# Edits to a minibinder against a family 4 glycosyltransferase

The binder covered a mostly helical surface of a glycosyltransferase family 4 protein from Bacillota. One part of this surface presented tryptophans flanked by leucine and lysines, and another presented two arginines and a phenylalanine.

Target sequence: MKIIWVVRPAEGGILQHLQQLLKGISDLDIVVVAPPDLQTWAGQRRFIPLDLVDGLHPKRDFAASRKLRRLLRQEKANVVHAHGLKAALITATALAPSRHPHFLFTAHNSLPQSSSKLTQWWVNKVQRWMFNGMNTIISVSDAVRSQIIRYVPERKVLTIYNGIASSDFGDYSPDTSRVPLGLDLEDHVVGTVARLIPGKGVNTLLEAMSLIAKIVPRLHLVIVGDGPERSKLEQYSRGLGLDRNVKFLGWRDDVPALMGGWDCFALPSLSEGFNLSVLEAMASRLPVVVSDLPALREAVVPGRGGLMVLPGSAPELAAALLHVLKSPDKAQAMGEYNRQRVETFFGEDRMVQCTRALYEGLLP

Starting binder, 79 residues: MFFSYFFDMFYYFFKDFDEEDLEDYEELTNDEDKDGNDLFEDFAAIIRYFLALKDEGLSEEEIEKKLFEFIKERLKKKK

The predicted pose of the binder on its target:
Amino acid sequence: MKIIWVVRPAEGGILQHLQQLLKGISDLDIVVVAPPDLQTWAGQRRFIPLDLVDGLHPKRDFAASRKLRRLLRQEKANVVHAHGLKAALITATALAPSRHPHFLFTAHNSLPQSSSKLTQWWVNKVQRWMFNGMNTIISVSDAVRSQIIRYVPERKVLTIYNGIASSDFGDYSPDTSRVPLGLDLEDHVVGTVARLIPGKGVNTLLEAMSLIAKIVPRLHLVIVGDGPERSKLEQYSRGLGLDRNVKFLGWRDDVPALMGGWDCFALPSLSEGFNLSVLEAMASRLPVVVSDLPALREAVVPGRGGLMVLPGSAPELAAALLHVLKSPDKAQAMGEYNRQRVETFFGEDRMVQCTRALYEGLLP
Amino acid sequence: MFFSYFFDMFYYFFKDFDEEDLEDYEELTNDEDKDGNDLFEDFAAIIRYFLALKDEGLSEEEIEKKLFEFIKERLKKKK
């Protein structure tokens, strides 16, 4: 079976996730068609560069579609699998009006919205056209699925959650995880893992910590990640009087060990499509306090694995964090519930098995 | 050659449009403060002509030929 992957311009976590999938299906003949800068990422896989660029570029998009059409004819693939909306557009255009290999699409993000009524009208028409030409659409969450089923029959859309290797998490002692940070078991430690951009709400988390610090002695916040907002957030933290409470660690490759030292995970995002850091925290047996967003409700069960708060509300975030910090037995029960849930529903093996079954089910 | 691929794409995309879609499009372009009204009118006219030819039951080859000539004539009148 030969499968052609058409991959949109991508960075970071999406590429890491797709690499996990490629590793799990290493026995399948997959040809990677993607922007030239992804050739190193593709590794040992056969790679064919294609001029895929974000945004609307009619001439470049037509040229890419014509090239892809020729490639699909030459390769005689059984399946073409588009990863992302740009890849889907180019593939749908390349296949029209022909008989075609089986056409799969994975929506890795929420569908775009435009404030322009005319632009939104065209987006709706193009998406309806693309999606109706596909055999199966994979969404990475039920929230994304809900957006797509507005255009196509529900039976065409399947949710396959991004998975994690839960065995990498949860085997770390709090005291050994805390020592490198100068912390011990009497400290109260809240942590987060996020790219430092405005949409992750780290400023709201800092505000919540300033409220809790007035009540809880030896309170600490560990922030793992980097991004354009880092210097601004560090300055904001100082302005709130949190110099001795907050640790900005930057990017780290030892997240499982760091999470072993935390009492609670916090993610006060303003928007999310699906979030792997929350799954990692759950696999580490942490209670989680997250924004009440549809995509986060799919992973976090309120009252069982954590608490959900109004996005942007520092007072609600503070109250929820304080509740968890003051209730160690409940926090431990939330952590055990979370671990069980990840092992059951969000494993890397399940993601790979579902994807493999889909490919095998399309073969005659 | 080039027009055959363009026409295949055009046919496949627009074959399911109806008059309500075109009325919505026209309403949205009229609501916009745009300098490009001639372009929007050309687009709507081209699609209406395509749909009429399809409803007549003409072959795709015949539709392609007639549509191409219609587009050429319409562009000449704008210059």
């Amino acid at each position: 079976m030969k499968i052609i992957w058409v991959v949109r311009p991508a960075e970071g976590g999406i590429l890491q996730h797709l690499q996990q999938l490629l590793k799990g299906i290493s026995d399948l003949d997959i040809v990677v068609v993607a922007p030239p800068d992804l050739q190193t990422w593709a590794g040992q896989r056969r790679f064919i560069p294609l001029d895929l660029v974000d945004g609307l570029h009619p001439k470049r998009d037509f040229a890419a579609s014509r090239k892809l059409r020729r490639l699909l004819r030459q390769e005689k693939a059984n399946v073409v699998h588009a990863h992302g909306l740009k890849a889907a557009l180019i593939t749908a255009t390349a296949l029209a009006p022909s008989r075609h290999p089986h056409f799969l699409f994975t929506a890795h993000n929420s569908l775009p919205q435009s404030s322009s009524k005319l632009t939104q009208w065209w987006v709706n028409k193009v998406q309806r056209w693309m999606f109706n030409g596909m055999n199966t659409i994979i969404s990475v969450s039920d929230a994304v699925r809900s957006q797509i089923i507005r255009y196509v029959p529900e039976r065409k859309v399947l949710t396959i959650y991004n998975g994690i290797a839960s065995s990498d998490f949860g085997d770390y002692s709090p005291d050994t995880s805390r020592v490198p940070l100068g912390l011990d078991l009497e400290d109260h430690v809240v942590g987060t893992v996020a790219r430092l951009i405005p949409g992750k709400g780290v400023n709201t988390l800092l505000e919540a910590m300033s409220l809790i610090a007035k009540i809880v002695p030896r309170l600490h916040l560990v922030i793992v990640g980097d991004g354009p907002e880092r210097s601004k957030l560090e300055q904001y933290s100082r302005g709130l009087g949190l110099d001795r409470n907050v640790k900005f660690l930057g990017w780290r490759d030892d997240v499982p060990a760091l999470m072993g030292g935390w009492d609670c995970f916090a993610l006060p995002s303003l928007s999310e499509g699906f979030n792997l850091s929350v799954l990692e925290a759950m696999a580490s047996r942490l209670p989680v306090v997250v924004s009440d967003l549809p995509a986060l409700r799919e992973a976090v069960v309120p009252g069982r694995g954590g608490l959900m708060v109004l996005p942007g509300s520092a007072p609600e975030l503070a109250a929820a964090l304080l509740h968890v910090l003051k209730s160690p037995d409940k926090a431990q029960a939330m952590g055990e519930y979370n671990r069980q849930r990840v092992e059951t529903f969000f494993g890397e093996d399940r993601m790979v098995q579902c994807t493999r079954a889909l490919y095998e089910g399309l073969l005659p | 050659m080039f027009f055959s691929y363009f026409f295949d794409m055009f046919y496949y995309f627009f074959k399911d449009f109806d008059e309500e879609d075109l009325e919505d499009y026209e309403e949205l372009t009229n609501d916009e403060d745009k300098d490009g009204n001639d372009l929007f009118e050309d687009f709507a006219a081209i699609i209406r002509y395509f749909l009429a030819l399809k409803d007549e039951g003409l072959s795709e080859e015949e539709i392609e030929k007639k549509l191409f000539e219609f587009i050429k004539e319409r562009l000449k009148k704008k210059k």

All structures and binding outcomes here were computed, and none was measured experimentally.

Binder helix 1 reached from target F62, R66 and R69 to W122 and W129, while helix 2 lay against target K117, L118, W121 and K125. Each design was made from the best one so far, called the working design, which was initially the starting binder.

## Design 1: F13W/F43W

Binder F13 lay against target W122, K125, V126 and W129, and binder F43 also met W122. F13W/F43W probably left the binder binding far less tightly and was discarded. No reliable pose emerged. Two larger rings may have crowded target W122, although neither edit was tested alone.

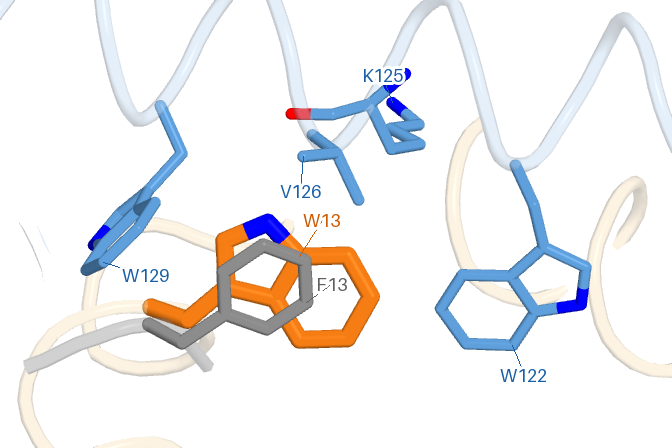
F13W overlaid on the earlier pose, with the old side chain gray, the new one orange and target W122, K125, V126 and W129 blue. Dashes in these pictures mark polar contacts in a single prediction; the text follows the consensus of the predictions, so the two can differ.

## Design 2: D8R/F17Y/F40M

Binder D8 formed a salt bridge with target R69 and touched P97. Binder F17 rested on target W121 and K125, while binder F40 grazed target L118. The predicted interface of D8R/F17Y/F40M was far worse than the working design's, and the edits were dropped. The binder's placement was uncertain, but replacing an acid with arginine beside target R69 could have turned attraction into repulsion.

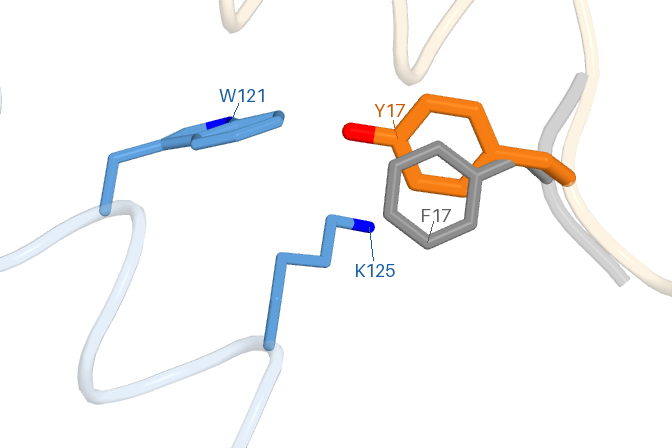
F17Y overlaid on the earlier pose beside target W121 and K125.

## Design 3: F13M/F14V/L28P

Binder F13 and F14 both contacted target W122, and binder L28 touched target K117, L118 and W121. Modelling indicated that F13M/F14V/L28P greatly weakened the interface, so it was not kept. No dependable arrangement was found. The loss of two aromatic rings and a proline's disruption of helix 2 were both plausible causes.

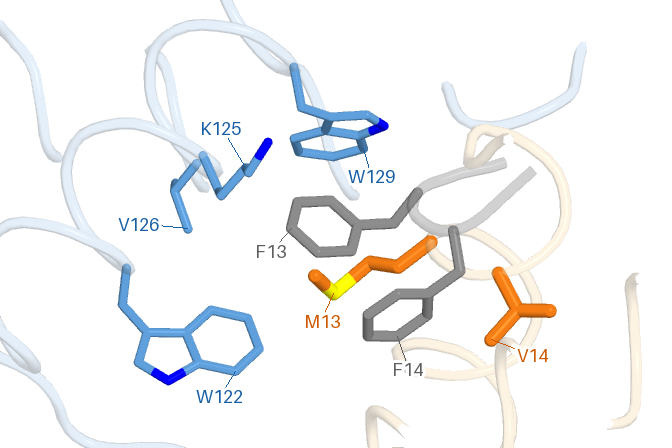
F13M and F14V overlaid on the earlier pose near target W122, K125, V126 and W129.

## Design 4: F6M/M9K/Y12L

Binder F6 brushed target F62, and binder M9 met target F62 and T93. Binder Y12 leaned on target P97 and made a backbone hydrogen bond with W129. In predicted binding, F6M/M9K/Y12L was a large step backward and was set aside. New contacts could not be assigned, though lysine may have brought a charge into a partly buried site.

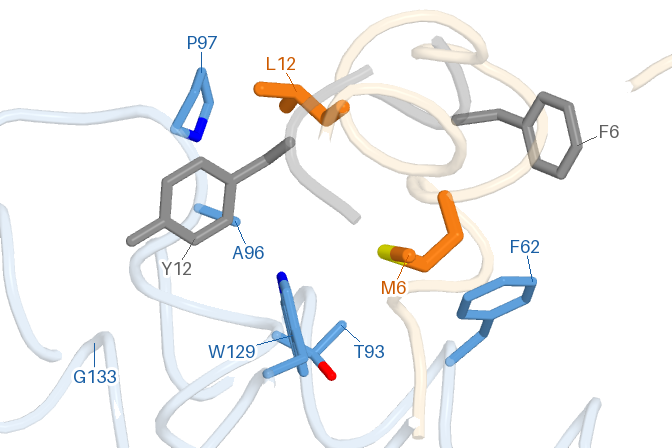
Y12L and F6M overlaid on the earlier pose near target F62, T93, P97 and W129.

## Design 5: Y5H/F17M

Binder Y5 lay along target R66 and R69 and hydrogen-bonded to the T93 backbone. Binder F17 touched target W121 and K125. Grafting Y5H/F17M onto the working design loosened its predicted grip, and neither edit was retained. The pose was uncertain. Both replacements may have offered less flat surface to the target's long basic side chains.

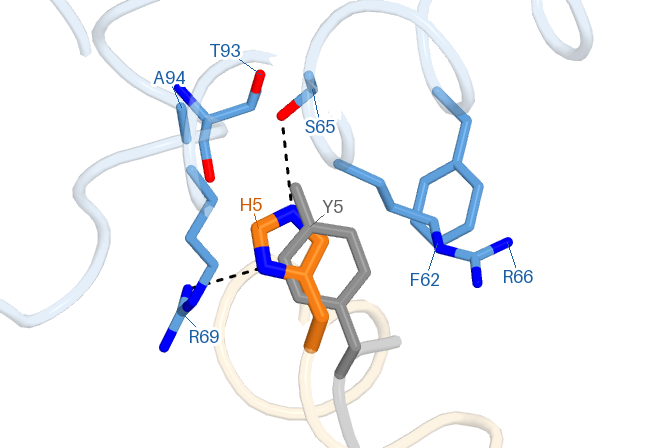
Y5H beside target F62, S65, R66, R69, T93 and A94.

## Design 6: F13L/F43A

Binder F13 and F43 shared target W122, with F13 also reaching target K125, V126 and W129. With F13L/F43A, the binder was expected to bind far less tightly, so the working design stood. The variant could not be placed reliably. Smaller side chains may have left gaps around target W122.

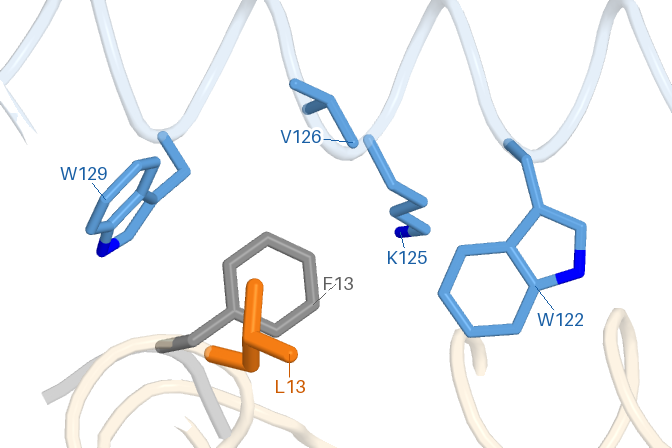
F13L overlaid on the earlier pose among target W122, K125, V126 and W129.

## Design 7: Y12D/Y25D/F43A

Binder Y12 contacted target P97 and W129, binder Y25 sat against target L118, W121 and W122, and binder F43 met target W122. The computed interface of Y12D/Y25D/F43A was much poorer than the working design's, and the combination was rejected. No trustworthy pose resulted. Removing two rings from around target W122 while adding a charge there could have spoiled the hydrophobic packing.

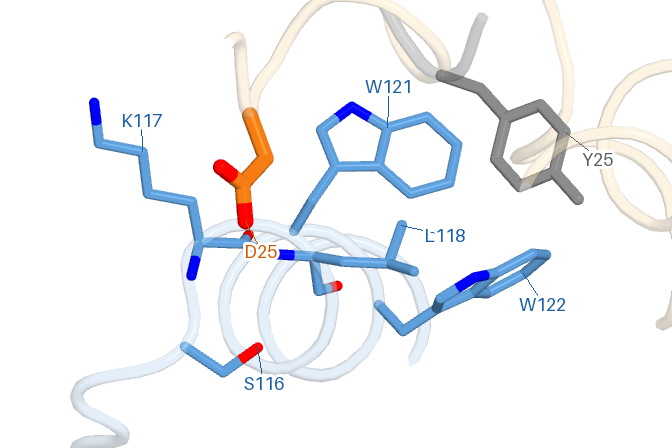
Y25D overlaid on the earlier pose near target L118, W121 and W122.

## Design 8: Y12F/F17L

Binder Y12 rested against target P97, and binder F17 against target W121 and K125. According to the model, Y12F/F17L sharply weakened the interface, and it was abandoned. Without a reliable pose, contacts could not explain the result. Loss of the ring at position 17 or the hydroxyl at position 12 might have mattered.

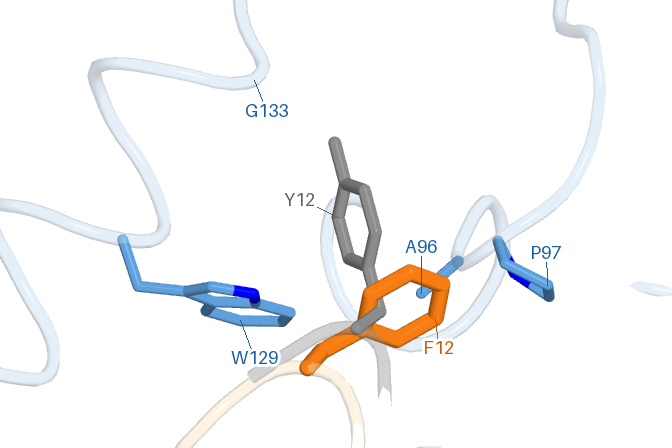
Y12F overlaid on the earlier pose near target A96, P97, W129 and G133.

## Design 9: Y12D

Binder Y12, which touched target P97 and shared a backbone hydrogen bond with W129, was changed alone. As a result of Y12D, predicted affinity increased, and this became the working design.

Binder D12 fitted against target A96 and P97 and hydrogen-bonded to W129. Elsewhere, binder F40 settled onto target L118, while binder M9 lost contact with target F62. A short carboxylate may suit this site because it can accept a hydrogen bond from tryptophan's ring NH. The result suggested that design 7 had suffered from its accompanying edits.

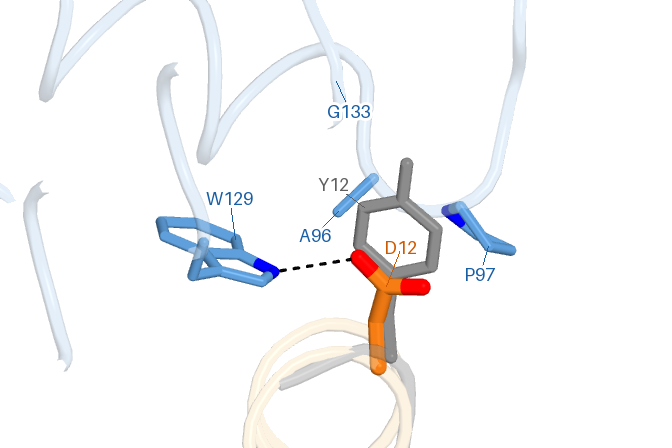
Y12D beside target A96, P97, W129 and G133.

## Design 10: Y5F/Y25F/F43L

In the new working design, binder Y5 touched target F62, S65, R66 and R69 and hydrogen-bonded to the S65 and T93 backbones. Binder Y25 contacted target L118, W121 and W122, the last shared with binder F43. In predicted binding, Y5F/Y25F/F43L was an improvement, and all three edits were carried forward.

Binder F5 lost the hydrogen bonds but extended its packing to target T93 and A94. Binder F25 and L43 kept their predecessors' partners. Binder M9 gained target W129, and binder D21 stopped packing against target K125. Removing the hydroxyls may have eased burial of the rings, but no single edit could be credited.

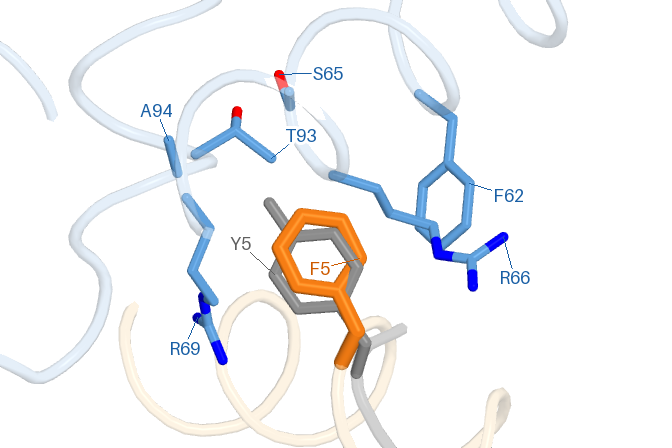
Y5F among target F62, S65, R66, R69, T93 and A94.

## Design 11: D8N/E64K

Binder D8 paired with target R69 and touched P97, whereas binder E64, in helix 4, had no lasting target contact. Adding D8N/E64K to the working design greatly loosened its modelled grip, and both edits were discarded.

Binder N8 only grazed target P97, and binder K64 still had no steady target partner. The pose shifted, and binder T29 lost target L118. The missing salt bridge was the likeliest cause, although E64K also made the binder less negative against a basic surface.

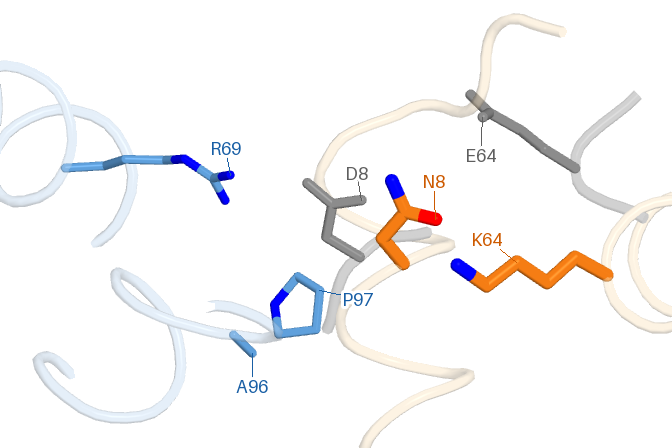
D8N and E64K, shown with target R69, A96 and P97.

## Design 12: F5Q/D24V

Binder F5 nestled among target F62, S65, R66, R69, T93 and A94, and binder D24 touched target W121. F5Q/D24V was predicted to leave the binder much less tightly bound and was not adopted.

Binder Q5 hydrogen-bonded to target S65 and kept R66 and R69, but lost F62, T93 and A94. Binder V24 still met target W121, while binder T29 lost target L118. The new hydrogen bond probably could not replace the ring's packing, and valine's low helix propensity may have added to the cost.

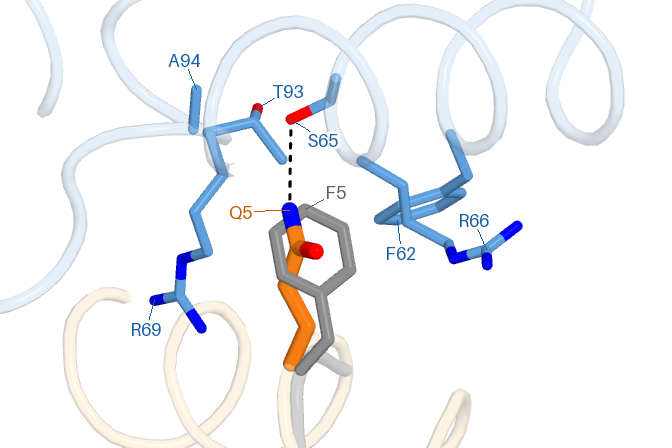
F5Q near target F62, S65, R66, R69, T93 and A94.

## Design 13: F2D/D24E

Binder F2, in the N-terminal loop, lay against target R66, and binder D24 against target W121. The predicted interface of F2D/D24E was better than the working design's, and both edits were kept.

Binder D2 retained its contact with target R66 and added a salt bridge, while binder E24 added a hydrogen bond to target W121. Binder E32 gained hydrogen bonds to the backbone of target K117 and L118, and binder T29 lost L118. Charge pairing and glutamate's longer reach may both have contributed.

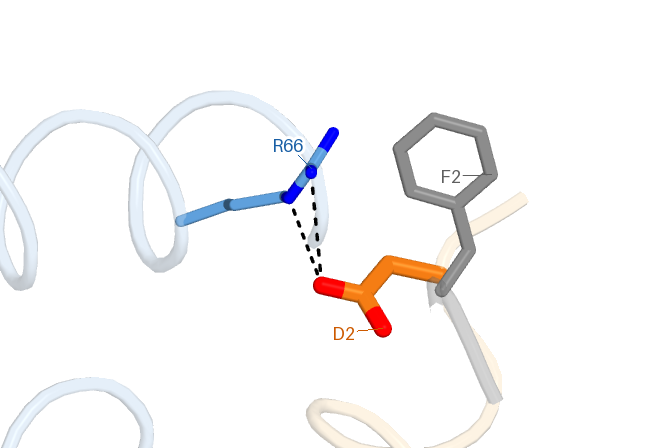
F2D beside target R66.

## The combined edits: F2D/Y5F/Y12D/D24E/Y25F/F43L

Design 13 was the best overall. Its interface was confidently modelled, and its predicted binding was far better than the starting binder's.

Final sequence: MDFSFFFDMFYDFFKDFDEEDLEEFEELTNDEDKDGNDLFEDLAAIIRYFLALKDEGLSEEEIEKKLFEFIKERLKKKK

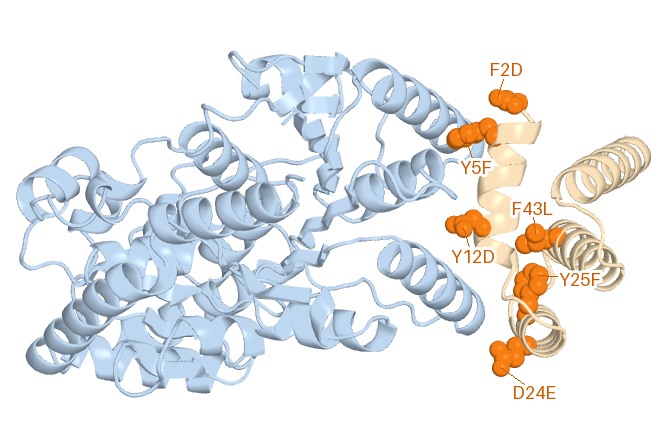
The final complex, with the target pale blue, the binder pale orange and side chains that differ from the start as orange spheres.

The predictions favored a hydrophobic center, with binder F5 between target F62, R69 and T93, and binder M9, F13, F14, F17, F25, L28 and L43 around target W121, W122 and W129. They also favored acidic side chains around that center: binder D2 and D8 paired with target R66 and R69, binder D21 with target K125, and binder D12 and E24 hydrogen-bonded to target W129 and W121.

They disfavored designs that removed the acid at binder position 8, replaced phenylalanine at 13 or 17, put polar or charged replacements at 5, 9 or 25, used alanine or tryptophan at 43, or introduced proline into helix 2. Only Y12D was tested alone, so the other preferences remained inferences from contacts and combined edits.